# A helical minibinder against a Pseudomonas DUF1652 protein

The starting design was a 93-residue minibinder that laid two helices against its target, a DUF1652 domain-containing protein from Pseudomonas.

Target sequence: MMTISFQEARQIIELSFVPLACECKEEEQGITVRLFHAQSGEPQLVVTAIAPERYASIRAISQLVLEIRQELSVAKLRKQMSYSL

Starting design: STGLSADELLSAAAEFLNAFLRDTDSLEEAEKMIRIFKEAVRKIRQGDAEALPRLVRAAVEATGDPERIRRIAEEAAKGMSREQAELLLRGFH

Predicted structure:
């Protein structure tokens, strides 16, 4: 797939984070991805200003998903460290 | 009974999908895998824990390359619990 539409990219991204709920919003020059717990609605991560080239192909999306998962892991660790202080 | 929740099964399935999508160079292959994944998600949400190893078996069937799918599954296993990985890899048994 050389280039995919926003709607195709959105579908893949939102599926990639189950069981977390994922919302992809198209904005001026890219997208915002919001991840939250499906049942509580508790926000887990928001990644803004994602440039179009980062979701223009399957390979780009797979790398984007990996990076967001790494950010989720870091965010979780930071919360744990805050509680320990 | 596995002791794994639907959420844990979905997380494992998503790890496998993500590892597969990083490995593939084929649009046709990626589209097929996404269709297989959607069915697995539906079955897991219906309470079918066997959908997780079945996802792996379907990937083997779709690619014809069990050694490649084993490598992908083992990579995905690094991002999940031992129990999740054991169930995922049961797709090769």
């Amino acid at each position: 797939m050389m280039t995919i539409s926003f709607q195709e990219a959105r579908q893949i991204i939102e599926l990639s984070f189950v069981p977390l709920a994922c919302e992809c919003k198209e904005e001026e020059q890219g997208i915002t991805v919001r991840l939250f717990h499906a049942q509580s609605g508790e926000p887990q991560l928001v990644v803004t200003a994602i440039a179009p080239e980062r979701y223009a192909s399957i390979r780009a999306i797979s790398q984007l998903v990996l990076e967001i998962r790494q950010e989720l892991s870091v965010a979780k660790l930071r919360k744990q460290m805050s509680y320990s202080l | 009974s596995t002791g794994l929740s639907a959420d844990e099964l979905l997380s494992a399935a998503a790890e496998f999908l993500n590892a597969f999508l990083r490995d593939t160079d084929s649009l046709e292959e990626a589209e097929k895998m996404i269709r297989i994944f959607k069915e697995a998600v539906r079955k897991i949400r219906q309470g079918d824990a066997e959908a997780l190893p079945r996802l792996v078996r379907a990937a083997v069937e779709a690619t014809g390359d069990p050694e490649r799918i084993r490598r992908i599954a083992e990579e995905a296993a690094k991002g999940m619990s031992r129990e999740q990985a054991e169930l995922l890899l049961r797709g090769f048994h």

Along the binder's first helix, Asp7 and Leu10 met the target loop carrying Val18 and Pro19. Binder Glu15 formed a salt bridge with target Arg69, binder Asn18 hydrogen-bonded to target Ser16, and binder Leu21 rested on target Ile58. From the second helix, Ala30, Ile34, Phe37 and Lys38 covered a mostly nonpolar surface made of target Ile58, Ile12, Leu15 and Gln11.

All structures and effects on binding described here were computed by a prediction model, and none was measured in a laboratory.

## Charged side chains around the interface

Round 1 changed binder lysine 38 to asparagine, a large predicted loss. The lysine had lain against target Gln11 and Leu15, whereas the variant could not be placed reliably on the target. Lysine has a long hydrocarbon stem beneath its charge, and the short, polar asparagine probably could not replace that packing surface.

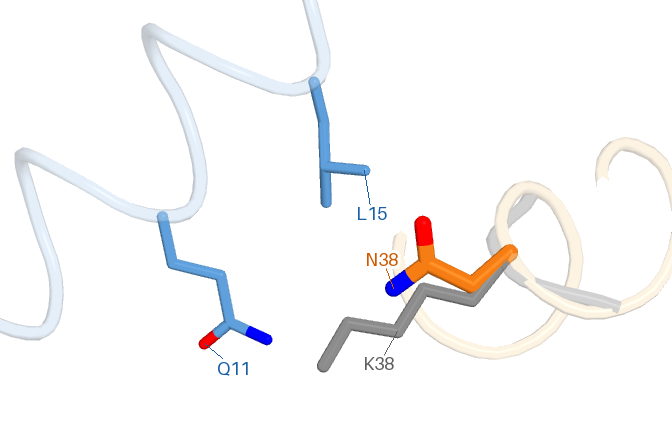
Binder lysine 38 (gray) to asparagine (orange), laid onto the earlier design's pose, with target Gln11 and Leu15 in blue. Dashes in these pictures mark polar contacts in a single prediction; the text goes by what most predictions agree on, which may be fewer bonds.

In round 2, binder glutamate 15 to aspartate was predicted to be tolerated. The shorter acid kept the salt bridge to target Arg69, which also gained contacts with binder Asn18 and the backbone of binder Ala14. Charge seemed to matter more than reach. With no clear gain, the starting design remained the current lead.

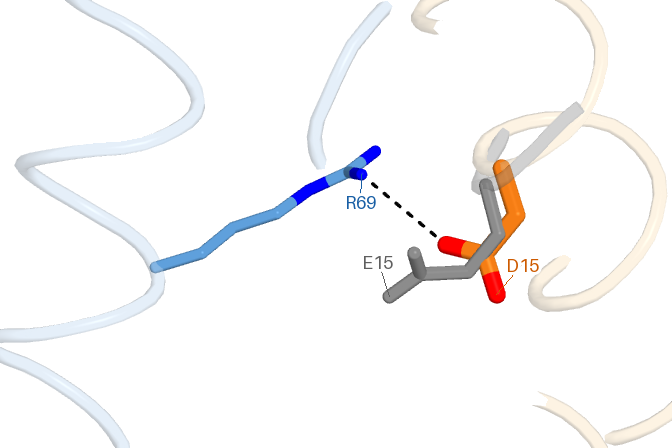
Binder glutamate 15 to aspartate, beside target Arg69.

Binder aspartate 7 to valine, in round 3, was predicted to be damaging and was dropped. Both residues touched target Pro19, so the contacts did not explain the loss. Valine branches close to the backbone and may have suited this early part of the helix less well.

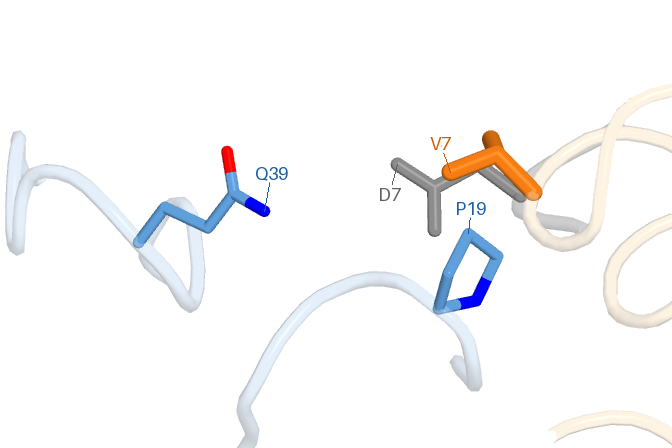
Binder aspartate 7 to valine, with target Pro19 and Gln39.

Round 4 took binder aspartate 23 to lysine, with a neutral predicted outcome. The aspartate had no consistent partner on the target, and the lysine only grazed target Arg59, which may be why reversing the charge mattered so little. The current lead stood.

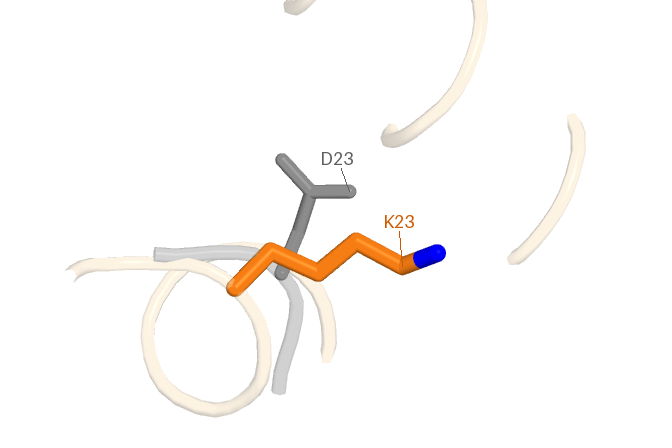
Binder aspartate 23 to lysine, with no target residue near enough to draw.

## The surface around target Leu15 and Val18

In round 5, binder alanine 14 to phenylalanine was predicted to be severely damaging. The alanine had lightly brushed target Ser16, Val18 and Arg69, and the variant gave no dependable binding arrangement. Light contact need not mean spare room: the ring probably could not fit where the helix passed close to the target.

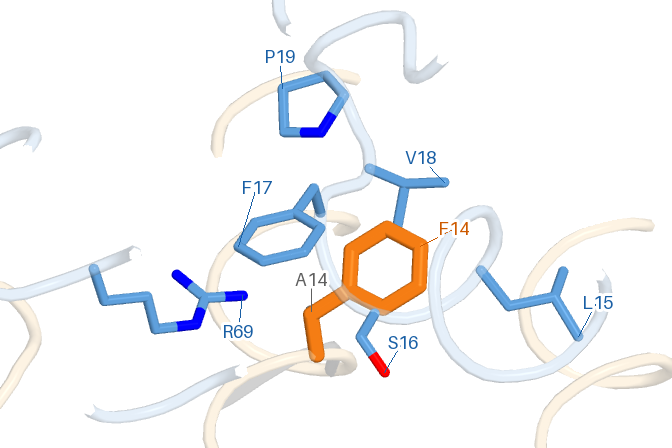
Binder alanine 14 to phenylalanine, overlaid on the earlier pose, with target residues including Ser16, Val18 and Arg69.

Round 6, binder phenylalanine 37 to asparagine, brought a predicted loss. The ring had pressed against target Leu15, which the asparagine hardly reached. New contacts from binder Ala14 to target Ser16 and from binder Leu17 to target Leu15 apparently did not make up for the missing nonpolar cover.

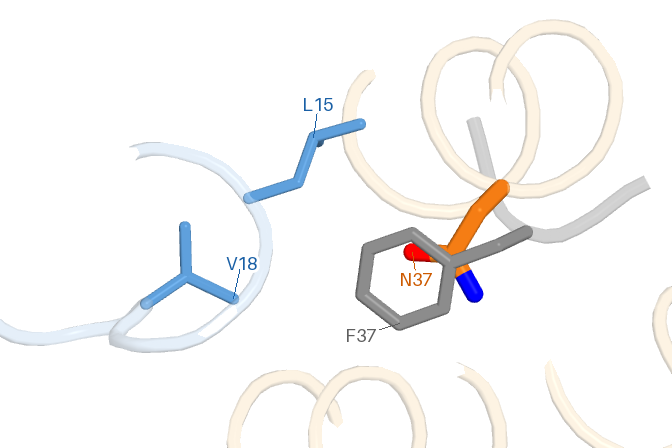
Binder phenylalanine 37 to asparagine, with target Leu15 and Val18.

Round 7 changed binder phenylalanine 37 to tyrosine, and the predicted loss was large. Packing against target Leu15 gave way to an uncertain placement of the whole binder. Tyrosine adds only a hydroxyl, which may have been crowded or left without a hydrogen-bond partner. The starting design was still the current lead.

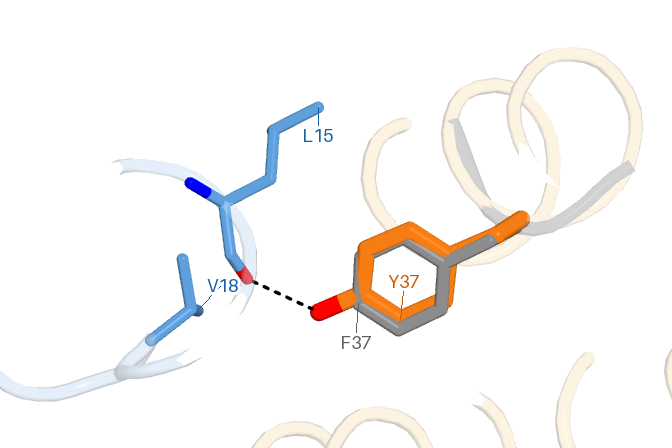
Binder phenylalanine 37 to tyrosine, with target Leu15 and Val18.

## The patch around target Ile12 and its neighbors

Binder alanine 30 to leucine, in round 8, was predicted to be advantageous. Alanine had reached only target Ile58, while leucine spanned both Ile58 and Ile12. Binder Leu21 shifted from target Ile58 to Ile12, and binder Leu17 picked up target Leu15. The larger side chain likely filled space between the two isoleucines and shielded them from water. This variant became the current lead.

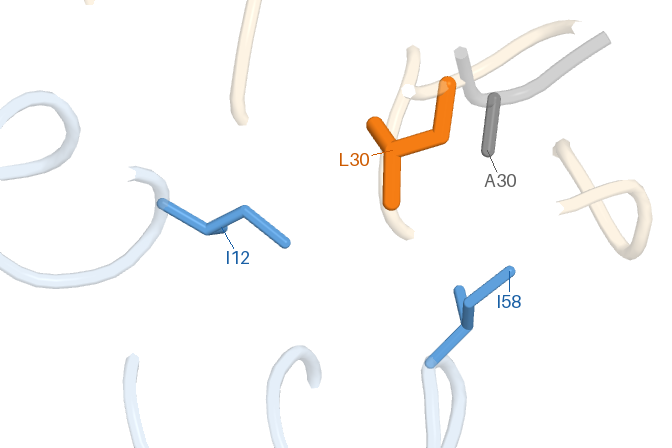
Binder alanine 30 to leucine, with target Ile12 and Ile58.

Round 9 changed binder leucine 17 to phenylalanine, a predicted gain. The ring kept the contact with target Leu15 and extended to target Ser16, where binder Asn18 added hydrogen bonding and packing. Binder Ile34 traded target Ile12 for Gln11, while binder Leu27 and Phe37 lost touch with target Ile4 and Val18, respectively. The broader side chain may have seated the first helix more snugly. Phe17 joined Leu30 in the current lead.

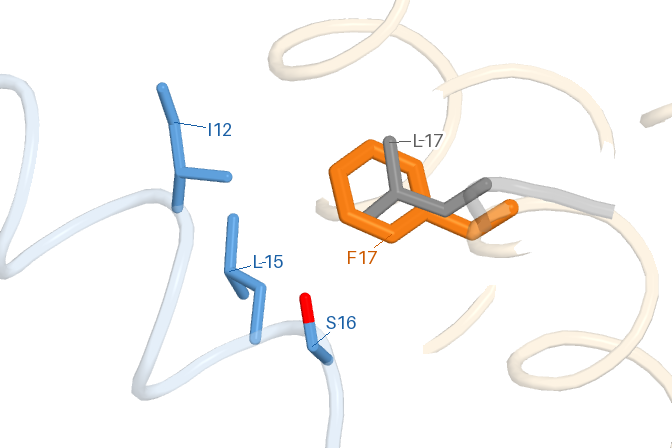
Binder leucine 17 to phenylalanine, with target Ile12, Leu15 and Ser16.

In round 10, binder leucine 30 to valine was predicted to be tolerated. Valine still touched target Ile12 and Ile58, although binder Leu21 lost target Ser62. Together with the alanine comparison, this suggested that bridging both isoleucines mattered more than exact shape. Leu30 stayed.

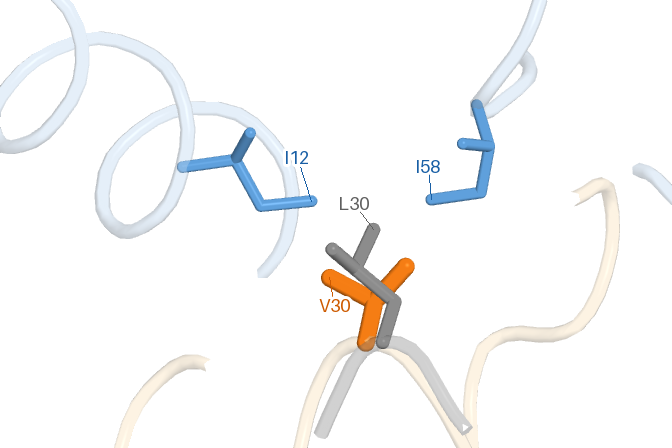
Binder leucine 30 to valine, with target Ile12 and Ile58.

Binder lysine 38 to arginine left the prediction essentially unchanged in round 11. In the current lead the lysine lay against target Leu15; arginine did too, and also packed against and hydrogen-bonded to target Gln11. Both have the long stem that asparagine lacks, so length was plausibly the requirement. The added hydrogen bond brought no clear benefit, and lysine was kept.

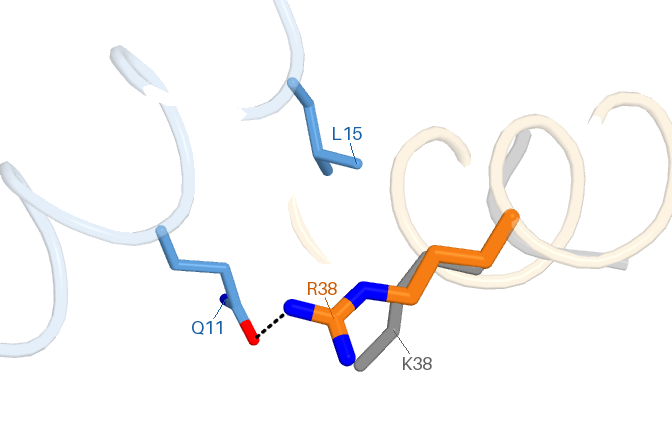
Binder lysine 38 to arginine, with target Gln11 and Leu15.

## Along the binder's first helix

Round 12 changed binder aspartate 7 to serine, which was predicted to be tolerated but was not carried forward. Serine made only faint contact with target Pro19, where aspartate had packed. Since valine had kept that contact and fared worse, polarity may have counted for more here than touching the proline.

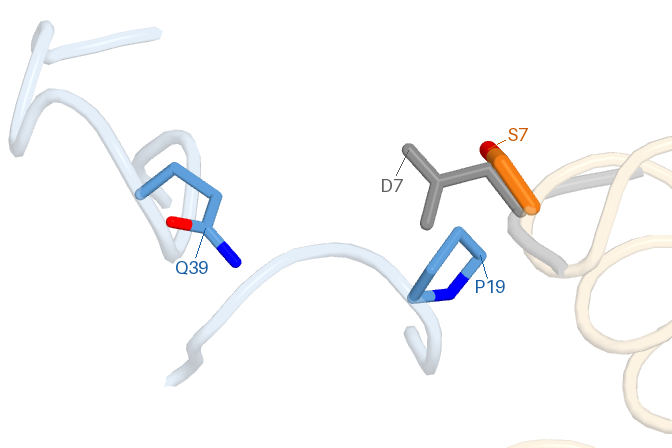
Binder aspartate 7 to serine, with target Pro19 and Gln39.

In round 13, binder aspartate 23 to phenylalanine gave a predicted loss and was set aside. Neither residue held a lasting contact with the target, so there was no direct explanation. Elsewhere, binder Phe17 moved from target Ser16 to Ile12, target Val18 exchanged binder Leu10 for Phe37, and binder Leu21 lost target Ser62. A greasy ring at a site that accepted either charge may have unsettled the helix indirectly.

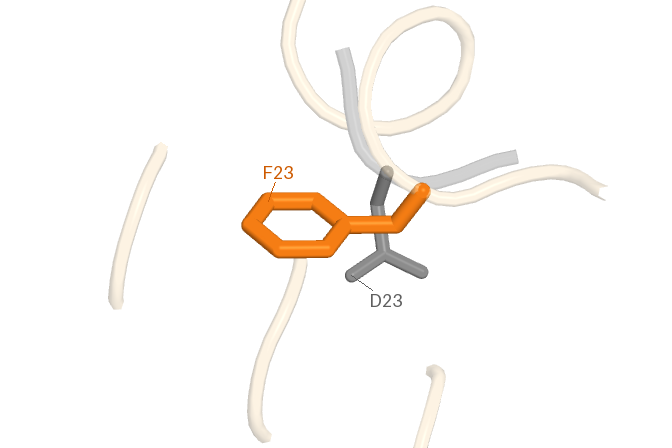
Binder aspartate 23 to phenylalanine, with no target residue close enough to show.

Binder leucine 10 to valine, in round 14, was predicted to be neutral. The smaller residue still covered target Val18 and Pro19, and binder Phe37 regained target Val18. This loop seemed to accept either nonpolar side chain, and the current lead kept leucine.

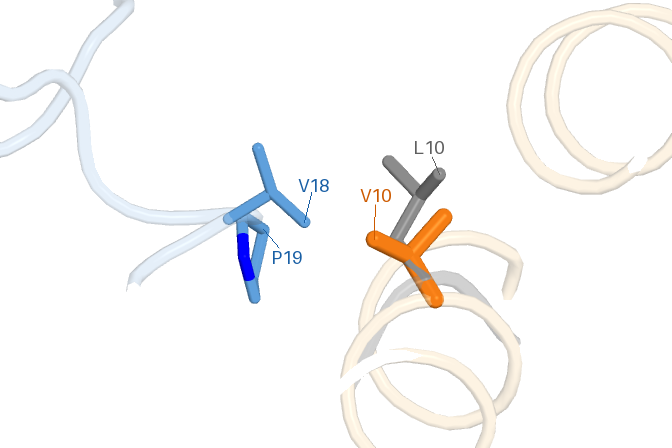
Binder leucine 10 to valine, with target Val18 and Pro19.

Round 15 took binder asparagine 18 to threonine, with neither a predicted gain nor a loss. Asparagine's hydrogen bonds to target Ser16, including to its backbone, disappeared. Threonine still packed against target Ser16 and Arg69 and added Val65, so nonpolar contact from its methyl group may have compensated. Asn18 was retained.

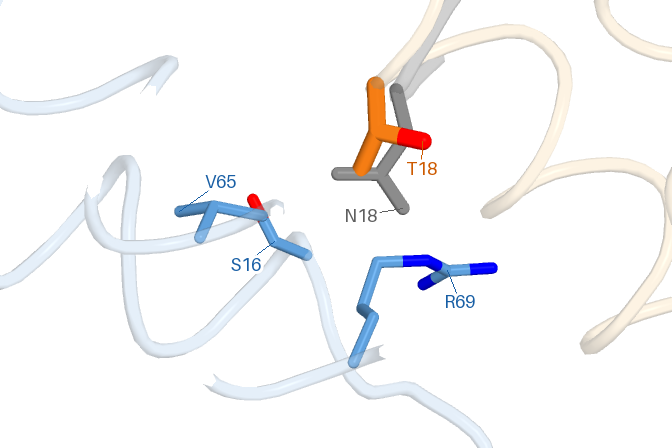
Binder asparagine 18 to threonine, with target Ser16, Val65 and Arg69.

In round 16, binder alanine 14 to tryptophan produced a large predicted loss. Alanine had just skimmed target Ser16 and Val18, and with tryptophan no convincing complex emerged. This echoed phenylalanine at the same position and strengthened the inference that there was no room for a ring. Alanine stayed.

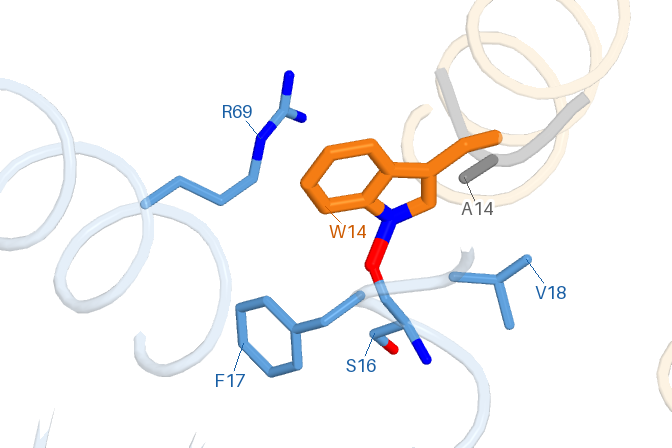
Binder alanine 14 to tryptophan, with target Ser16, Phe17, Val18 and Arg69.

## Along the binder's second helix

Round 17 changed binder phenylalanine 37 to methionine, which was predicted to be advantageous. Both residues lay against target Leu15, and the contact changes appeared nearby: binder Phe17 moved from target Ser16 to Ile12, binder Ile34 regained target Ile12, and binder Leu21 reached target Val65. Methionine lacks the polar groups of asparagine and tyrosine and bends more readily than a ring, which perhaps let its neighbors settle. Met37 entered the current lead.

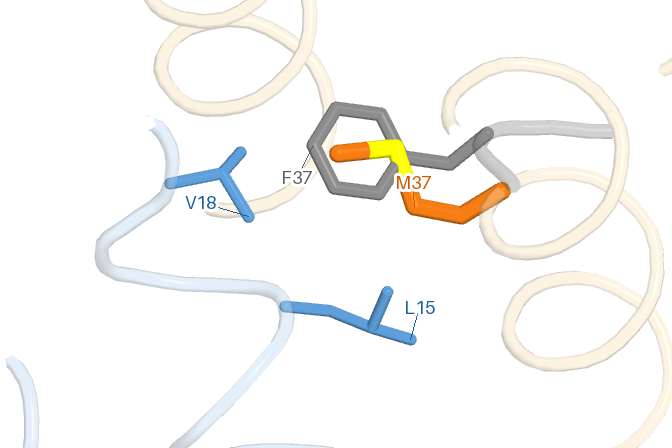
Binder phenylalanine 37 to methionine, with target Leu15 and Val18.

Binder isoleucine 34 to valine, in round 18, was predicted to be tolerated. Valine kept target Gln11 and Leu15 but lost Ile12, while binder Leu27 picked up target Ile4. Binder Phe17, Leu21 and Leu30 also covered target Ile12, which probably softened the change. The mutation was not adopted.

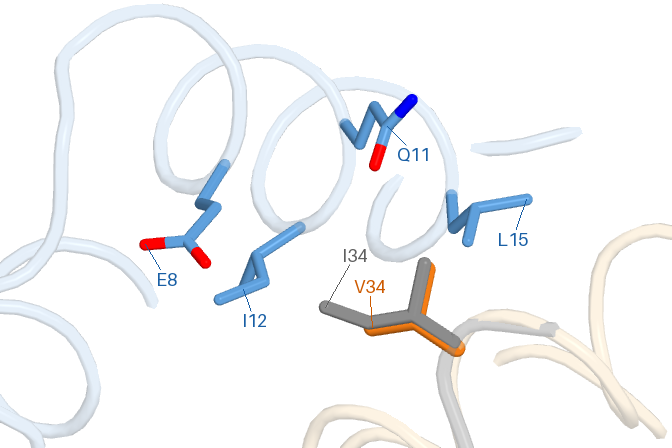
Binder isoleucine 34 to valine, with target Glu8, Gln11, Ile12 and Leu15.

## The interface as a whole

The best design of the series came from round 17 and combined alanine 30 to leucine, leucine 17 to phenylalanine and phenylalanine 37 to methionine. It represented a large predicted gain over the start, and its interface was modelled with confidence.

Final design: STGLSADELLSAAAEFFNAFLRDTDSLEELEKMIRIMKEAVRKIRQGDAEALPRLVRAAVEATGDPERIRRIAEEAAKGMSREQAELLLRGFH

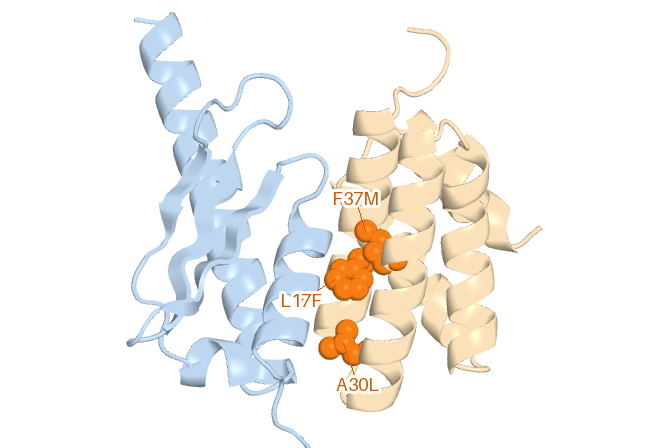
The final complex, with the target pale blue, the binder pale orange and the side chains that differ from the start as orange spheres.

The predictions favor a binder that covers the target's nonpolar Ile12, Leu15 and Ile58 with well-fitted hydrophobic side chains. On the binder, that means phenylalanine at 17, leucine or valine at 30 to bridge the two isoleucines, and flexible methionine at 37, supported by Leu21 and by isoleucine or valine at 34. They also favor a small residue such as alanine at 14 and a long one, lysine or arginine, at 38.

The surrounding binder positions allow more choice: leucine or valine at 10, either acid at 15 opposite target Arg69, asparagine or threonine at 18, and polar residues at 7 and 23. The predictions argue most strongly against bulky rings at 14, tyrosine at 37 and a short asparagine at 38, and they also disfavor asparagine at 37, valine at 7 and phenylalanine at 23.